The binder covered a mostly helical surface of the target, the protein with UniProt accession Q8WWC4, where aromatic and aliphatic side chains lay among positively charged ones. The binder itself was a helical miniprotein of 104 residues. All structures and binding outcomes here were computed, and none was measured.

Target sequence: STEEKPQQHQKTKMIVLGFSNPINWVRTRIKAFLIWAYFDKEFSITEFSEGAKQAFAHVSKLLSQCKFDLLEELVAKEVLHALKEKVTSLPDNHKNALAANIDEIVFTSTGDISIYYDEKGRKFVNILMCFWYLTSANIPSETLRGASVFQVKLGNQNVETKQLLSASYEFQREFTQGVKPDWTIARIEHSKLLE

Starting binder: SPEKEEWSWKAFEKYKQGDLDKALEIFKELVKKYPDHLEALVLMGLLYLEKGDPRKAIEVLETAISMAPEHVFIYKLLGEMLQELGKHEEAEKYRQKAERLRNE

The predicted pose of the binder on its target:
């Protein structure tokens, strides 16, 4: 990647990372309100997002430790099965980079929210959550090209460099009458590490 | 009411197709027939905001508050909307109201 003056690049990247499309903000609120109005009066996108952030930190740590049996209640079976081989084959430093400490998740955004019925008439909601987090794991810069940010220069020339990574977790819940209201992670992507 | 839900879903399907004007038209007719339809008013407010008419969005949401003054969600939504519009003092008033209602 090409680096310009740190202050200019830092300001530009922070603005892009900190602000989503205003139209997407409105669209997210419309869909969240529909979930509240017609599916679950206890639903709050703000509370969901905080819970999803906690779930991301928890699940990503268990993934990094290859504790797949502890993930069976949280992650869809087919997703977990597909992940086992990929995660196990990662180098140790890449496995460590999967884990996100809750205090180092610097940006969380809500992506697409899908409200739909399948061919059997079952009601579903899928919510895509995107997380950006800092890691001290030592990943070669060429592997993470385009993901690095200017955090290196904040305040201390001798402090360990941190890299910014992103992950996307898609949460799914069935709202069909009579079905237990549980959220399951139906898709996991860790950019550059698990795609 | 089944009719209220049917019409709301029809409006949502037009919204998904990108036809904001048609979705809004359906909600307006629904509110004419059922003036106490809170959900339609809130969705109309959000649709006005997406169309770039925040003045009408606020007006419609304030009408919704007058019908459901105990409804915490609407105050939180107005607070968020006003914050995004840069009206921070007004936004804070609604956020404080929402917080008081949650503590009751």
């Amino acid at each position: 990647s090409t680096e310009e003056k740190p202050q200019q690049h830092q300001k530009t990247k922070m603005i892009v990372l900190g602000f989503s499309n205003p139209i997407n903000w409105v669209r997210t609120r419309i869909k969240a309100f529909l979930i509240w109005a017609y599916f679950d009066k206890e639903f709050s996108i703000t509370e969901f997002s905080e819970g999803a952030k906690q779930a991301f930190a928890h699940v990503s740590k268990l993934l990094s430790q290859c504790k797949f049996d502890l993930l069976e209640e949280l992650v869809a079976k087919e997703v977990l099965h597909a992940l086992k081989e990929k995660v196990t084959s990662l180098p140790d430093n890449h496995k460590n980079a999967l884990a996100a400490n809750i205090d180092e998740i610097v940006f969380t955004s809500t992506g697409d929210i899908s409200i739909y019925y399948d061919e059997k008439g079952r009601k579903f909601v899928n919510i895509l959550m995107c997380f950006w987090y800092l890691t001290s794991a030592n990943i070669p810069s060429e592997t993470l090209r385009g993901a690095s940010v200017f955090q290196v220069k904040l305040g201390n020339q001798n402090v360990e460099t941190k890299q910014l990574l992103s992950a996307s977790y898609e949460f799914q819940r069935e709202f069909t009458q009579g079905v237990k209201p549980d959220w399951t992670i139906a898709r996991i992507e860790h950019s550059k590490l698990l795609e | 009411s089944p009719e209220k839900e049917e019409w709301s879903w029809k409006a949502f399907e037009k919204y998904k197709q990108g036809d904001l004007d048609k979705a809004l038209e359906i909600f307006k007719e629904l509110v004419k027939k059922y003036p106490d339809h809170l959900e339609a008013l809130v969705l109309m407010g959000l649709l006005y905001l997406e169309k770039g008419d925040p003045r009408k969005a606020i007006e419609v949401l304030e009408t919704a508050i007058s019908m459901a003054p105990e409804h915490v969600f609407i105050y939180k939504l107005l607070g968020e909307m006003l914050q995004e519009l840069g009206k921070h003092e007004e936004a804070e008033k609604y956020r404080q109201k929402a917080e008081r209602l949650r503590n009751e």

At the start, binder helix 1 lay against target I30, L34, Y38 and I115. Helix 3 ran along the target helix from V26 to K41, and helix 5 met target W25, R29 and F33. Each mutant was built on and compared with the reference, meaning the best design up to that point.

## D19E and L77M

Against the starting binder, D19E with L77M had the advantage in predicted binding. Binder position 19, in a loop, made no lasting target contact with either side chain. In helix 5, L77 had also lacked a steady partner, whereas the longer, more flexible methionine lay against target R29. That contact may have helped, but the two replacements were not separated here. The mutant became the reference.

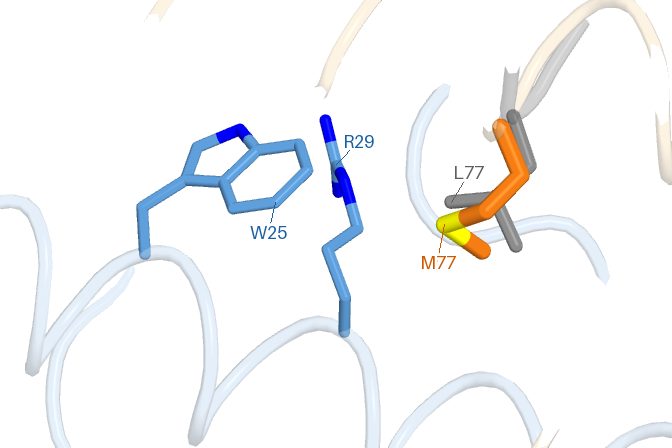
L77M near target W25 and R29, with the old side chain in gray, the new one in orange and target residues in blue. Throughout, dashed lines are the polar contacts of just the one model drawn; the discussion ignores those that don't recur across predictions.

## L43M, H71Y and M77L

Here L43M, H71Y and M77L probably lowered predicted binding. In binder helix 3, M43 kept target L34 but lost F33. Loop residue Y71 only grazed target W36, where histidine had packed, and L77 met V26 and I30 instead of R29. The binder also shifted, losing the hydrogen bond from its S8 to target Y38. No single replacement could be blamed, and the reference stood.

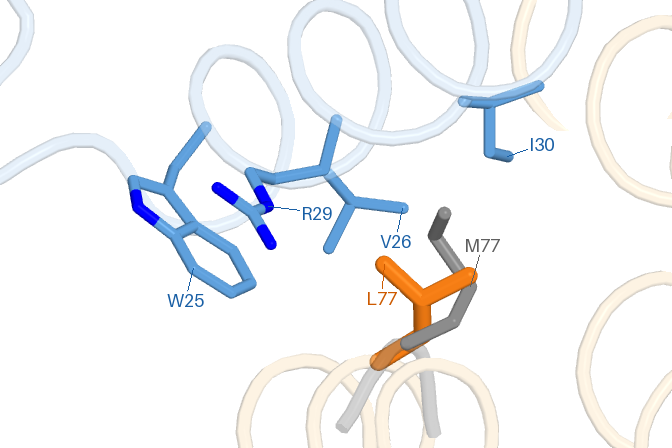
M77L with target W25, V26, R29 and I30, with the old binder superimposed on the new pose.

## K16E

When K16E was modeled, the complex with the target was stabilized. The lysine, in binder helix 1, had only brushed target I115, while the glutamate formed a salt bridge with target K31. Pairing opposite charges plausibly helped in this background, which carried E19 and M77. E16 joined them in the reference.

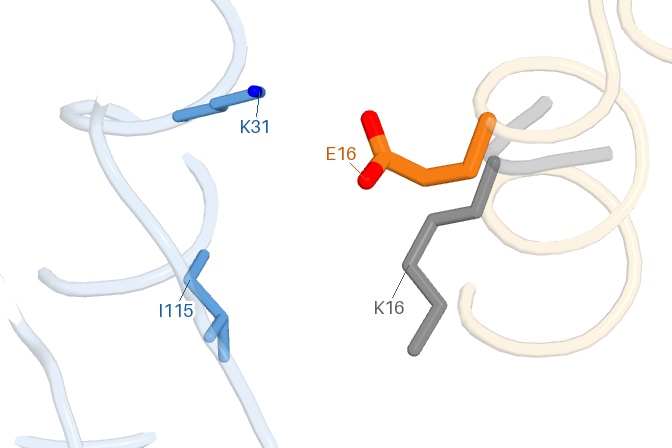
K16E beside target K31 and I115.

## E84Q

E84Q versus the reference was a tie in predicted binding. Both side chains rested against target W25 from binder helix 5, which suggested that this contact did not need a negative charge. Binder E50 picked up target I23 without evident benefit, and the replacement was not kept.

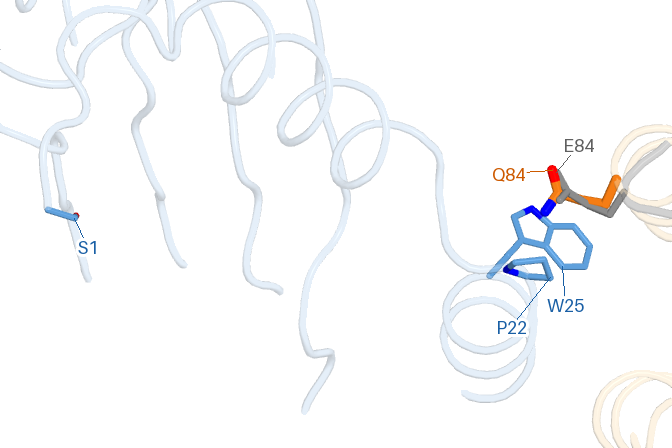
E84Q with target S1, P22 and W25.

## M77L and E84Q

Here M77L with E84Q kept predicted binding steady. Binder L77 retained the contact with target R29 and added W25, while Q84 all but lost its hold on W25. Since E84Q alone had been neutral, leucine seemed about as suitable as methionine in this background. The reference was unchanged.

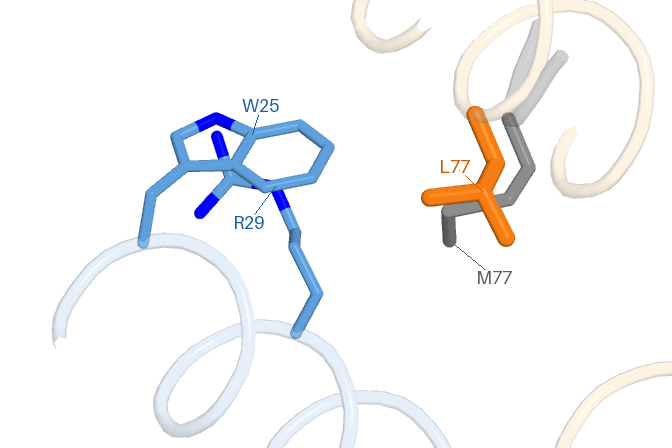
M77L beside target W25 and R29.

## E19D

When E19D was modeled, the stability of the complex was essentially unaffected. Neither acidic side chain engaged the target from this binder loop. Contacts elsewhere were traded: binder K76 gained a hydrogen bond to target T46, for example, while binder M77 lost target R29. The reference retained E19.

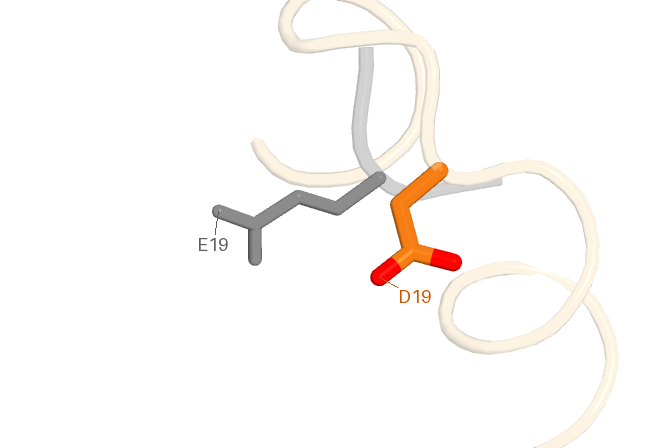
E19D, with no target residue near enough to be drawn.

## E39W

Between E39W and the reference, predicted binding favored the reference by a wide margin. E39, in binder helix 3, had packed against target F33 and formed a salt bridge with K41. With tryptophan there, the binder could not be placed reliably. Loss of the charge pair, the bulk of the ring, or both could have been responsible. The mutant was discarded.

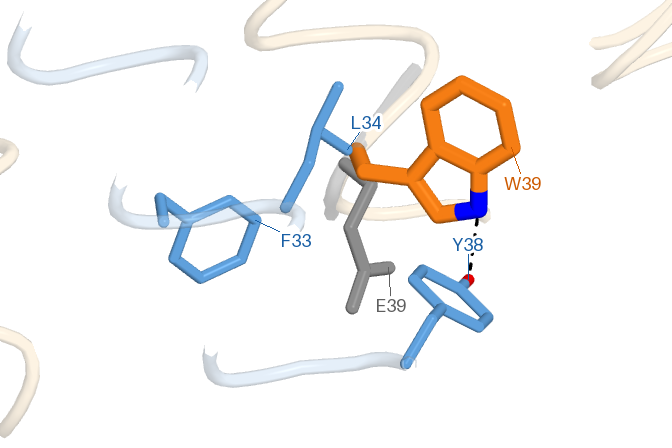
E39W with target F33, L34 and Y38, with the old binder overlaid on the new pose.

## E19D and M77Q

Here E19D with M77Q raised predicted binding. Binder position 19 still had no steady partner, and Q77 gave up methionine's contact with target R29 without forming another. Because E19D alone had tied with the same reference, the polar glutamine was the likelier cause, although the contacts did not explain the gain. Both replacements were carried forward alongside E16.

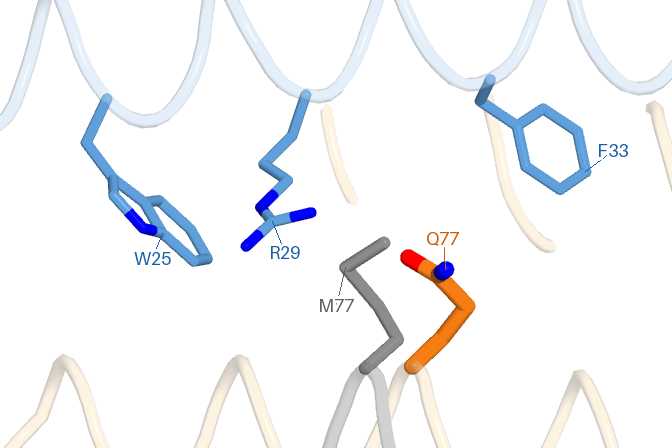
M77Q near target W25, R29 and F33.

## D19E, V42A and Q77L

When D19E, V42A and Q77L were modeled together, the complex was strongly destabilized. In binder helix 3, V42 had packed against target F33, but the smaller alanine met I30 instead. Binder L77 settled against target V26 and I30, while E19 remained unengaged. The whole binder moved, and its W9 lost target L34 and Y38 while gaining Y117.

The new hydrophobic contacts apparently could not make up for the disturbed aromatic packing, though the replacements' separate effects were unknown. None was kept.

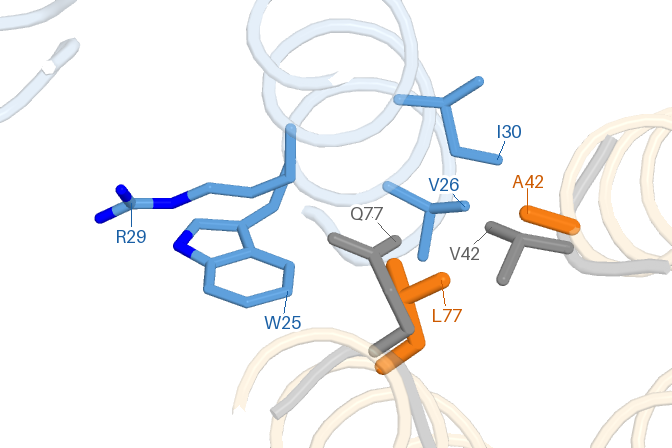
Q77L and V42A with target W25, V26, R29 and I30, with the old binder superimposed on the new pose.

## E5L

E5L versus the reference gave a slight predicted advantage to the reference. Leucine lay against target Y38 from binder helix 1, as glutamate had. Nearby, binder W9 lost target L34 and Y38, and binder F12 lost K31. These losses may have outweighed the gains, which included a hydrogen bond from binder H37 to target Y38. E5 stayed.

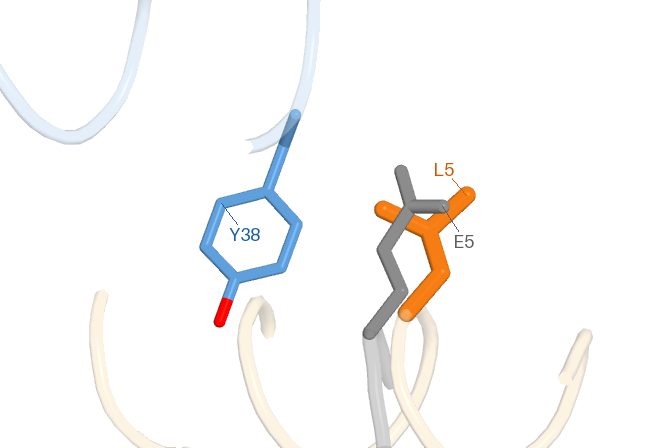
E5L beside target Y38.

## E16K, D19E and H71Y

Here E16K, D19E and H71Y left predicted binding about level. Binder position 16 exchanged its salt bridge with target K31 for a glancing contact with I115. Loop positions 19 and 71 had no stable target contact before or after. The tie could have reflected either small effects or opposing ones, and the reference remained in place.

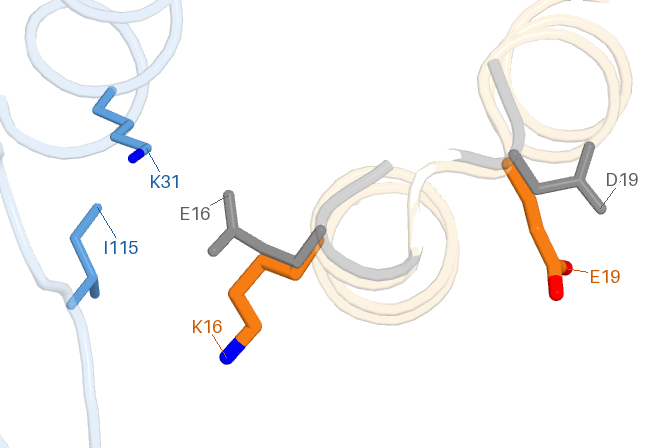
E16K and D19E with target K31 and I115.

## E16K

When E16K was modeled alone, the complex was stabilized. The salt bridge to target K31 disappeared again, and the lysine scarcely reached I115. Elsewhere, binder F12 gained packing against target I115, binder Q77 met target F33, and binder H37 formed a hydrogen bond to target Y38.

Glutamate had been favored here when the binder carried E19 and M77, so the preference at position 16 appeared to depend on the rest of the sequence. With D19 and Q77, a better fit elsewhere may have been worth more than the charge pair. This mutant became the reference.

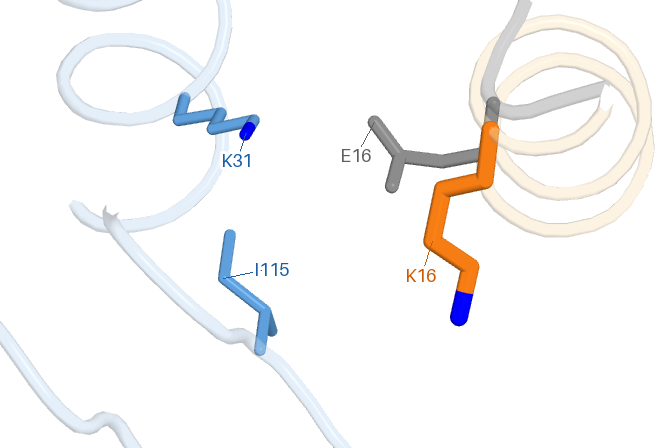
E16K beside target K31 and I115.

## V42F and E80Q

Against the reference, V42F with E80Q was at a large disadvantage in predicted binding. Binder F42 still touched target F33, but with a much larger side chain. In helix 5, Q80 lost target W25 and held R29 by a hydrogen bond in place of a salt bridge. Despite some new contacts, binder W9 lost target L34 and Y38, and binder H37 lost its bond to Y38. Crowding at position 42 and the missing charge at 80 were both plausible causes. Neither replacement was retained.

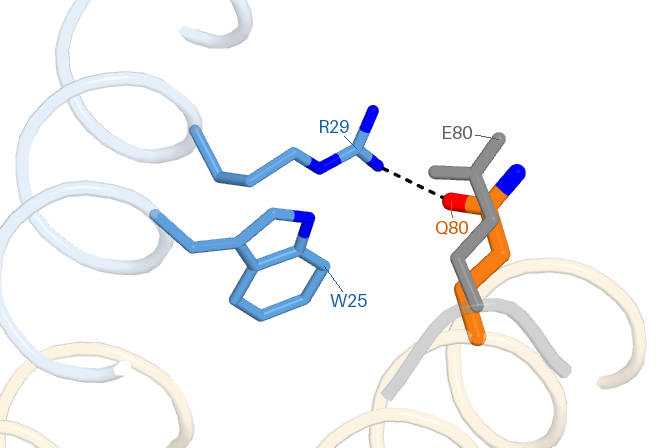
E80Q beside target W25 and R29.

## K16Q, L49M and E84Q

Here K16Q, L49M and E84Q slightly lowered predicted binding. Binder Q16 lacked even lysine's faint contact with target I115. M49, in helix 3, kept the contact with target V26, and Q84 kept that with W25. Such similar contacts offered no clear explanation for the small decline, and the reference was kept.

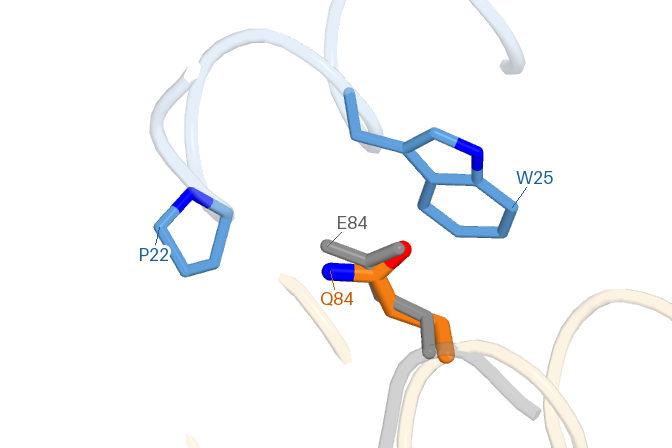
E84Q with target P22 and W25.

## The resulting design

The best design overall came from the single E16K mutant, and its predicted binding was far better than that of the starting binder. Positions 16 and 19 had returned to their original residues, leaving L77Q as the only net replacement.

Final binder: SPEKEEWSWKAFEKYKQGDLDKALEIFKELVKKYPDHLEALVLMGLLYLEKGDPRKAIEVLETAISMAPEHVFIYKQLGEMLQELGKHEEAEKYRQKAERLRNE

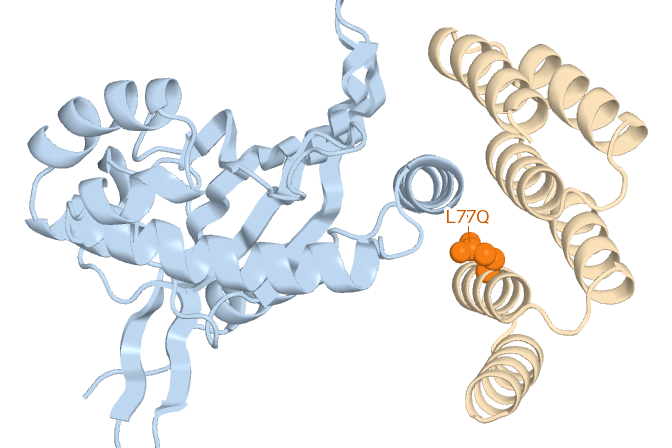
The whole final complex, with the target in pale blue, the binder in pale orange and the L77Q side chain as orange spheres.

The predictions favored a binder that covered the target's hydrophobic helix face and met the flanking positive charges with acidic side chains. Binder V42, L43, L46 and L49 supplied aliphatic packing across target V26, I30, F33 and L34. Aromatic W9, F12, Y15 and F73 extended the cover, while binder S8 and H37 formed hydrogen bonds to target Y38. Binder E39, E50 and E80 paired with target K41, R27 and R29, respectively. Many of these positions were never varied, so their roles rested on the modeled structure alone.

At binder position 77, beside target F33, the predictions preferred glutamine to leucine or methionine, and with it lysine at 16. Position 19 tolerated either acid, and 84 accepted glutamate or glutamine. They argued most strongly against tryptophan at 39, and against combinations that shrank or enlarged V42, one of which also neutralized E80. Mutants that pulled binder W9 away from target L34 and Y38 were consistently predicted to bind less well, even when they made new contacts elsewhere.